# Designing a nanobody against a DUF433 domain-containing protein

The target is a DUF433 domain-containing protein from Nostocales: MEPQLIQSSPEILSGTPVFYGTRVPVQTLIDYLKAGESASHTLRERLDDFLEDFPTVSRVQATAFLESLCCKNKYRS

The starting nanobody, numbered sequentially along its chain, is: QVQLQESGGGLVQAGGSLRLSCAVSGIILSRGPNYWYRQAPGKQRELVAIIIRKGRTRYADSAKGRFTISRDNTKNTVYLQMDNLKPEDTAVYYCNAFSGDDMYWGQGTQVTVSS

Backbone model:
């Protein structure tokens, strides 16, 4: 089993998936990546904004989560 | 005790405008990012707009060019100005804020856009 990236517990936001060791929902990162100002606003810039706003989440943790989504979800549908 | 209170919703004709307010007590709103989300009946809650801690604004594709998020730090209040409203914008709108890692939601305000 790989490093724990995500934690779900009834005591944490009623079971909402959060980054392990934090109370920051993984959906919050997804929201930051989907919302943008212009075509020149890169995904890296959006990720940097998220990490600055939520310093308890590490870049390694966030990028590993995003990689898991790319490989696991409907990416080939 | 943290409270987020949305207001400004209501019934409006398509093409019209509404301004939503979210008054916050118990935390300093500008020390974290602030959000508007919406949820239509039978649909998942979706992001509408973000104002990040630094003050930069970001919008979902459905909101770009029509909605504007802003913040008044002296009133500890975040706003959503909604212009050129469409029936598809009908939903309960929620404000959301963080204090550190702790997330807080308002109760929601109903926006209904008639065609």

All structures and binding effects here are computed estimates that await experimental confirmation.

Step 1. Y35V and R53S replace the binder's Y35, which hydrogen-bonds to and rests against target Y32, and R53, which grazes target E52 and D53. Placed in the starting design, they leave predicted binding about where it was, so that design remains the incumbent. V35 loses steady contact, while S53 hydrogen-bonds to target D53. The loss and gain may cancel.

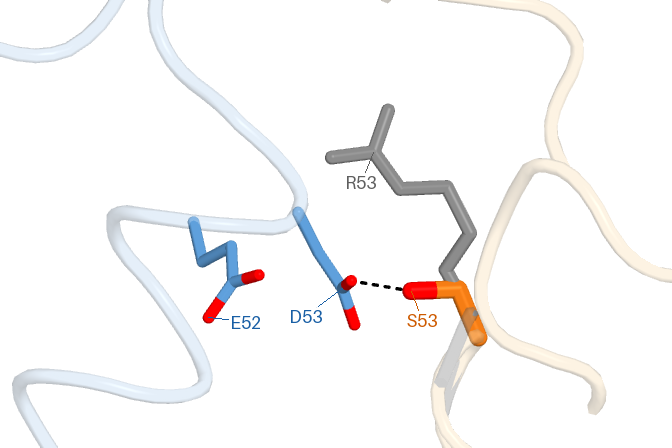
R53S beside target E52 and D53, with the old side chain gray, the new one orange and target residues blue. Throughout, dashed lines are the polar contacts of just the one model drawn; the text counts only contacts that most of the models share.

Step 2. Y59A and F98P alter the binder's Y59, whose backbone hydrogen-bonds to that of target G36, and F98, which lies against target P25 and F54. The change is predicted to be roughly neutral for binding. A59 loses the bond, and P98 keeps only target F54. Opposing effects could be hidden within the pair.

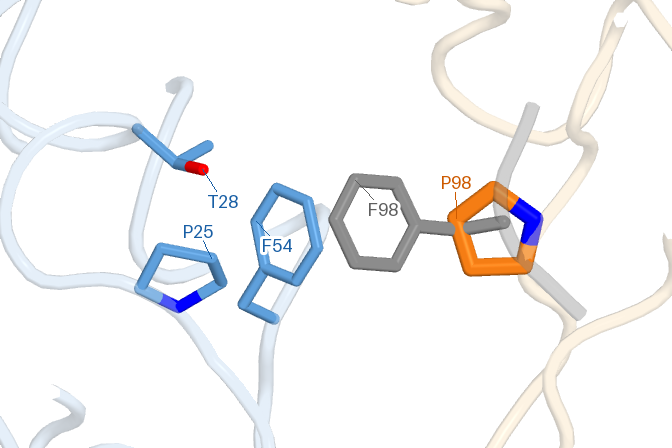
F98P with target P25, T28 and F54.

Step 3. R58Y replaces a CDR2 arginine that touches target A35 and forms a salt bridge with D49. Predicted binding afterward is essentially unchanged. The tyrosine lies against target A35, G36 and R46 and hydrogen-bonds to D49, suggesting that this position can do without a positive charge.

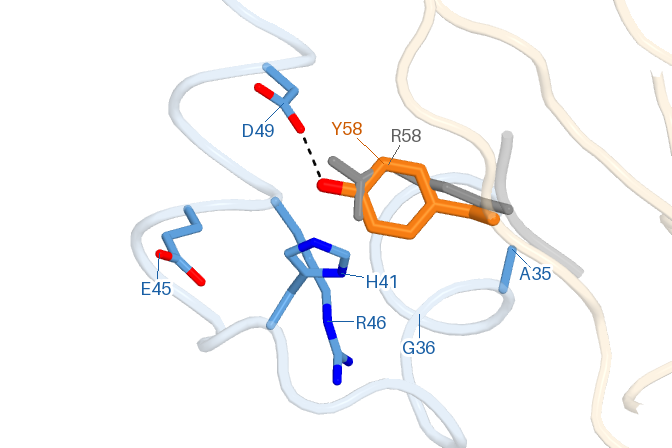
R58Y with target A35, G36, R46 and D49.

Step 4. F98A removes the CDR3 ring that sits against target P25 and F54. If we introduce it, we see tighter predicted binding, and this design becomes the incumbent. The alanine still touches target F54, and binder R58 gains a salt bridge with target E37. Less bulk may let the nanobody settle more favorably.

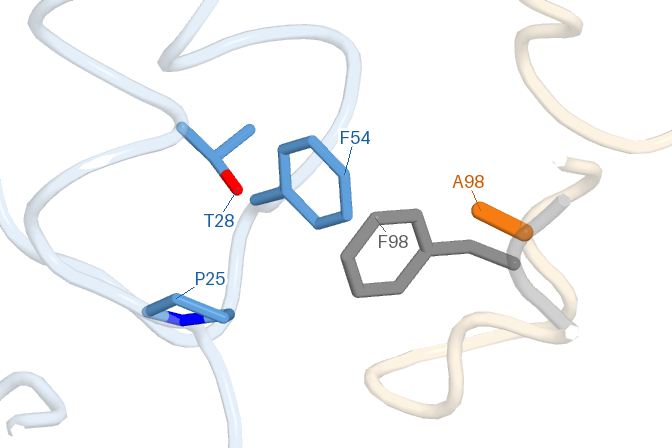
F98A with target P25, T28 and F54.

Step 5. D101N and D102Y neutralize two CDR3 aspartates. D101 nestles against target R23, V24 and T56, hydrogen-bonding to T56 and the R23 backbone, while binder D102 forms a salt bridge with target R23. The result is predicted to be a far poorer binder than the incumbent. No reliable bound arrangement emerges, so lost attraction to the arginine is only a plausible explanation.

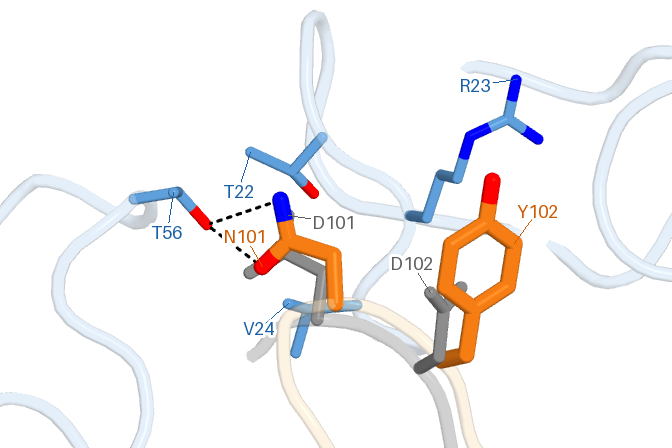
D101N and D102Y with target T22, R23, V24 and T56.

Step 6. I52F and D102Q change the binder's I52, which touches target D49, and the aspartate paired with target R23. Predicted affinity stands far below the incumbent's. F52 meets target Y32 and D49, and binder Q102 holds target R23 by a hydrogen bond only. Losing the charge pair, putting a bulky ring beside an acid, or both could be responsible.

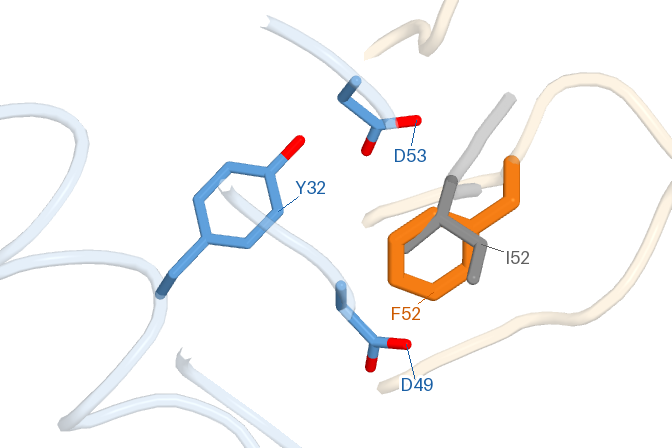
I52F with target Y32, D49 and D53.

Step 7. K54R and R58K exchange basic residues in CDR2. K54 pairs with target E52, while binder R58 lies along target A35 to E37 and H41, forming salt bridges with E37 and D49. Placed in the incumbent, the mutations leave modelled binding about where it was. The bridges to target E52 and D49 persist, and binder R56 takes over the one to E37. Preserving the charge pairs probably explains the tie.

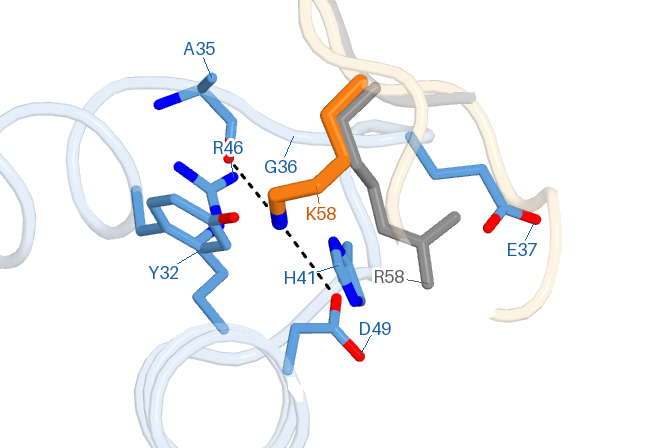
R58K with target A35, G36, E37, H41 and D49.

Step 8. R53K and G100P alter the binder's R53, which touches target D53 and bonds to it through its own backbone, and G100, which brushes target F54. The change hurts predicted binding badly. K53 keeps that bond and P100 meets target P55, but the binder loses its hydrogen bond to target Y32 and its bridge to E37. Proline may distort CDR3, although neither mutation is tested alone.

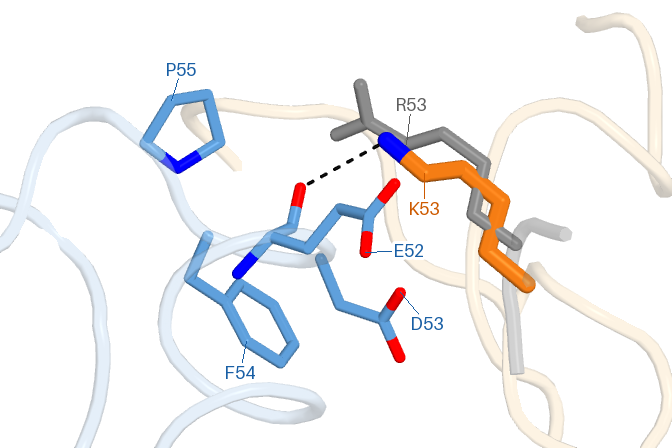
R53K with target E52, D53, F54 and P55.

Step 9. Y35V and I50A shrink two binder residues that rest on target Y32, with Y35 also hydrogen-bonding to it. Computed binding afterward is reduced. Neither replacement holds a steady contact, which probably leaves the target's aromatic ring poorly covered. Y35V is tolerated in step 1, but there I50 remains and the background differs.

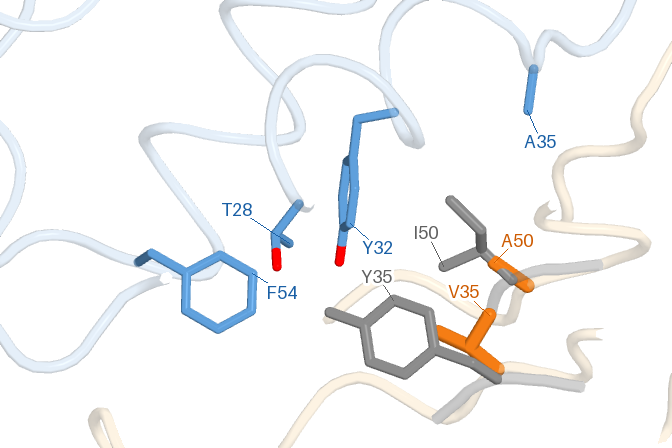
Y35V and I50A with target T28, Y32, A35 and F54.

Step 10. I52F and D101N replace the isoleucine against target D49 and the aspartate against target R23, V24 and T56. If we introduce them, we see much looser predicted binding. The complex is too uncertain for its contacts to be read. Each mutation has now appeared in two strongly unfavorable pairs, which casts suspicion on both without isolating either.

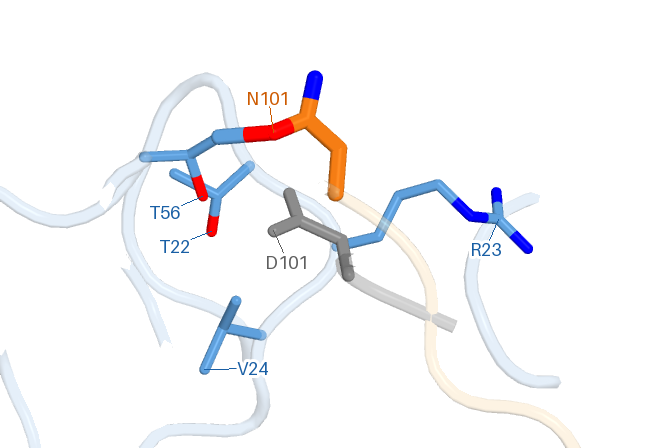
D101N with target T22, R23, V24 and T56.

Step 11. M103Y enlarges a CDR3 residue that touches target P25. The mutant is expected to be a poorer binder than the incumbent. The tyrosine reaches target L13, P25 and F54 and hydrogen-bonds to T28, but binder Y35 loses its bond to target Y32, and binder R58 loses packing against target G36 and E37. The ring seems to gain local contacts at the expense of the wider fit.

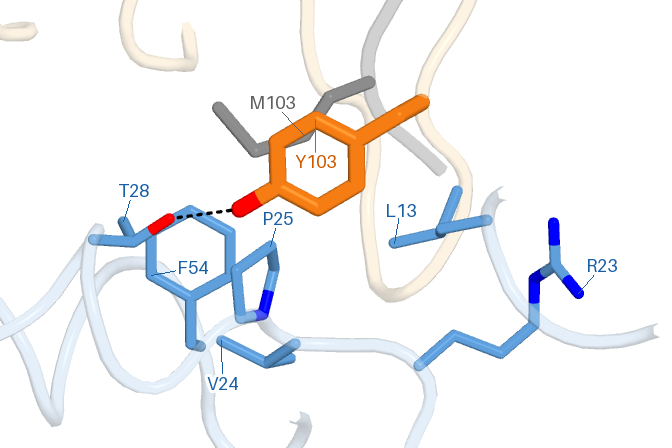
M103Y with target L13, P25, T28 and F54.

Step 12. Y59A, now alone, changes the CDR2 residue whose backbone bonds to target G36. Predicted affinity stands below the incumbent's. That bond disappears, as does binder Y37's packing against target D31. Alanine has the same backbone groups, so the ring may serve to position them. In step 2, removing the bulk of binder F98 may have masked this cost.

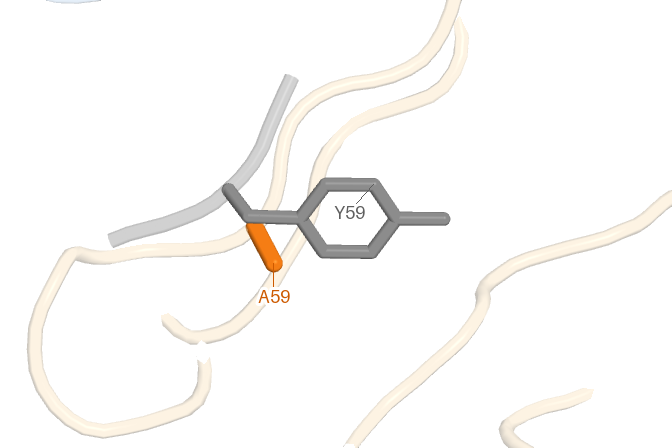
Y59A, with the old binder laid onto the new pose and no target residue near enough to draw.

Step 13. Y35W replaces the CDR1 tyrosine that leans on and hydrogen-bonds to target Y32. Placed in the incumbent, it shifts predicted binding unfavorably. Tryptophan touches target T28, Y32 and F54, but the hydrogen bond is gone, along with binder R58's bridge to target E37. Broader packing apparently fails to compensate.

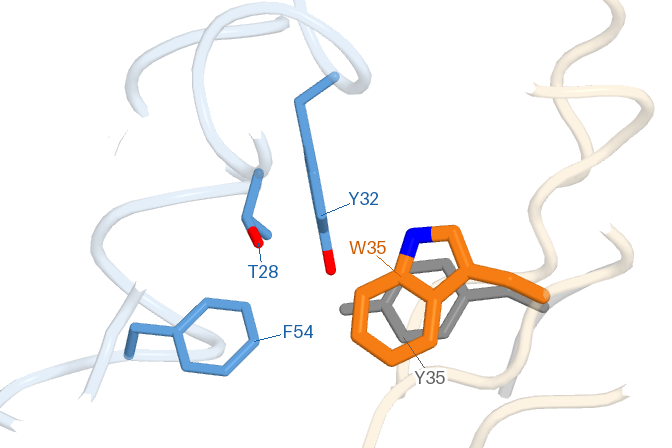
Y35W with target T28, Y32 and F54.

Step 14. R58G and Y59R remove the arginine bridging target E37 and D49 and the tyrosine whose backbone bonds to target G36. The change hurts modelled binding. G58 only skims target A35 and E37, while binder R59 pairs with target E37 but loses the backbone bond. One new salt bridge probably cannot replace the close fit of this stretch.

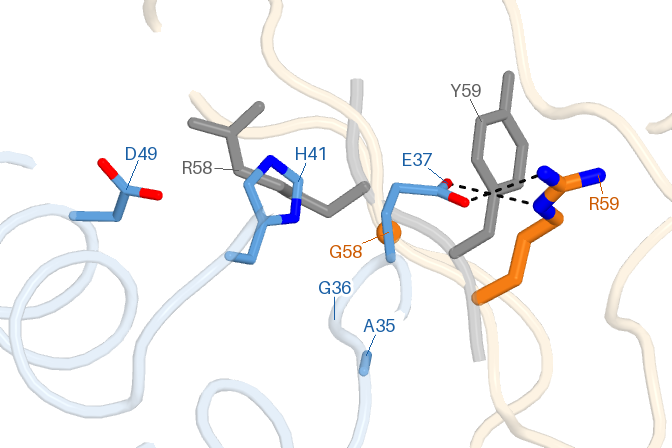
R58G and Y59R with target A35, G36, E37, H41 and D49.

Step 15. R31S and I52K change a CDR1 arginine with no steady target contact and the CDR2 isoleucine against target D49. Predicted affinity stands above the incumbent's, and both mutations are carried forward. The lysine forms salt bridges with target D49, E52 and D53 and hydrogen-bonds to the D49 backbone, while the serine stays out of contact. A positive charge suits this acidic helix face and is the likely reason, though the mutations are not separated.

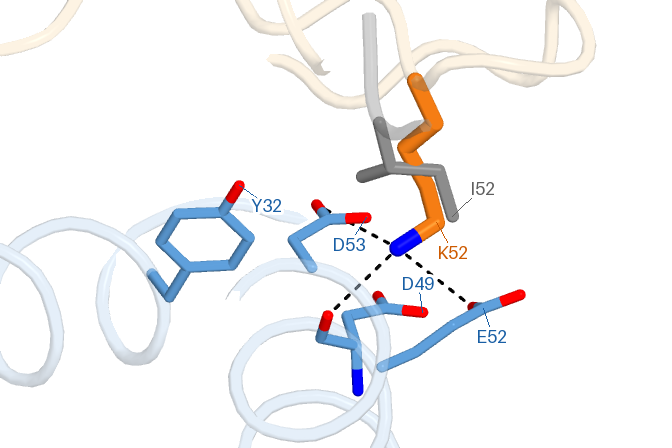
I52K with target Y32, D49, E52 and D53.

Step 16. I28T and R58L replace a CDR1 isoleucine without lasting target contact and the arginine that lies along target A35 to E37 and H41 and pairs with D49. If we introduce them, we see tighter predicted binding, and both join the incumbent. The leucine fits against target G36, E37 and D49, binder R56 gains a bridge to D49, and the threonine makes no steady contact. With binder K52 and R56 supplying charge, packing may be enough at position 58, though I28T could also contribute.

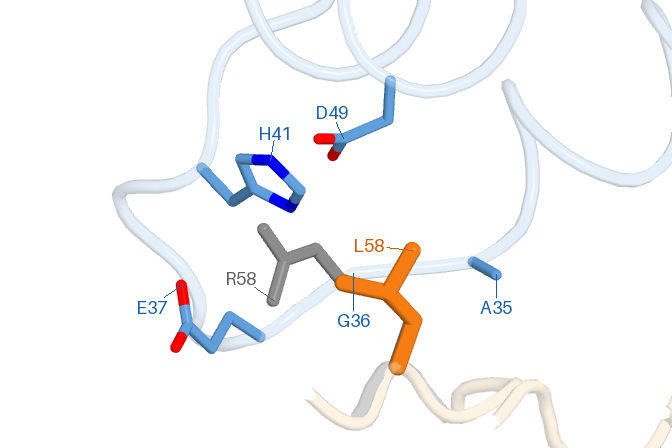
R58L with target A35, G36, E37, H41 and D49.

Step 17. R56D and Y59F alter the arginine bridging target E37 and D49 and the tyrosine whose backbone bonds to target G36. The result is predicted to be a far poorer binder than the incumbent. F59 keeps the backbone bond, but D56 loses contact and binder K52 loses its bridge to target D53. Repulsion between the new aspartate and the acidic patch is the likelier cause.

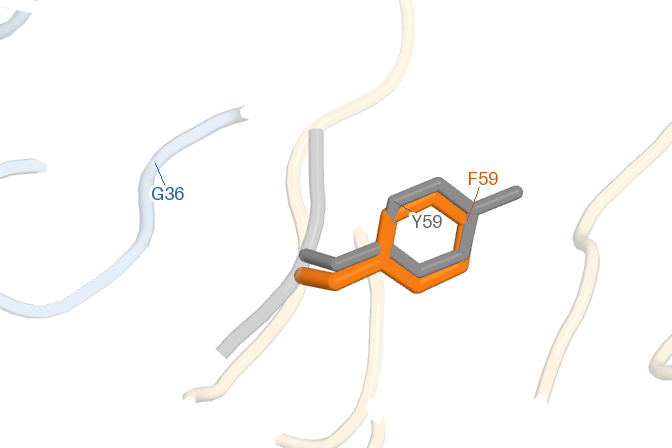
Y59F with target G36.

Step 18. R56F and M103S replace that same arginine, paired with target E37 and D49, and a methionine that just reaches target T28 and F54. Computed affinity stands below the incumbent's. Neither new residue makes steady contact. The missing salt bridges probably matter most, and the milder decline than in step 17 fits removing a charge instead of reversing it.

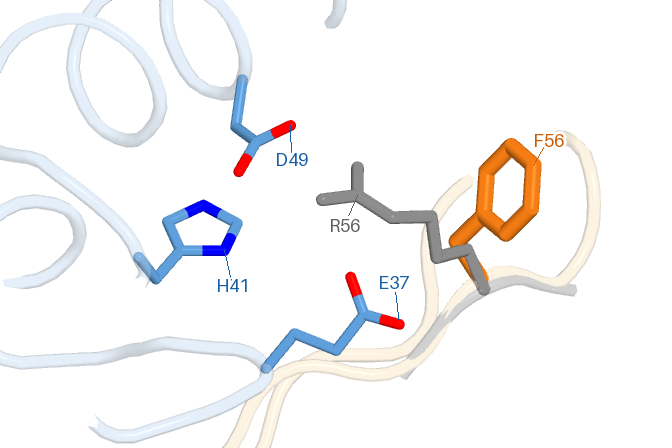
R56F with target E37, H41 and D49.

The best design overall comes from step 16 and carries I28T, R31S, I52K, R58L and F98A. It is predicted to bind far better than the starting nanobody, with moderate confidence in its modelled interface.

Its sequence is: QVQLQESGGGLVQAGGSLRLSCAVSGITLSSGPNYWYRQAPGKQRELVAIIKRKGRTLYADSAKGRFTISRDNTKNTVYLQMDNLKPEDTAVYYCNAASGDDMYWGQGTQVTVSS

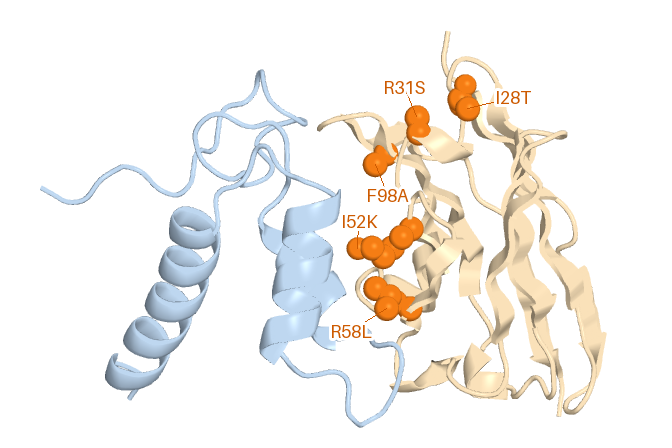
The final complex, with the target pale blue, the binder pale orange and side chains that differ from the start as orange spheres.

The predictions favor a binder that meets the target's acidic E37, D49, E52 and D53 with positive charge from CDR2, supplied by lysine at 52 and arginine at 56. With those present, leucine suits binder position 58, and an aromatic residue at 59 appears to support the backbone bond to target G36. The binder's Y35 and I50 cover target Y32, while its Y37 and L47, never varied, contact target D31. In CDR3, the predictions favor a small alanine at 98 against target F54, and aspartates at 101 and 102 facing target R23.

They disfavor tryptophan at binder position 35, tyrosine at 103 and alanine at 59. Paired mutations also argue, less directly, against neutralizing the CDR3 aspartates, removing the positive charge at 56, shrinking 35 and 50 together, or placing phenylalanine at 52, glycine at 58 or proline at 100. On this target, matched charges and preserved hydrogen bonds are predicted to serve better than added bulk.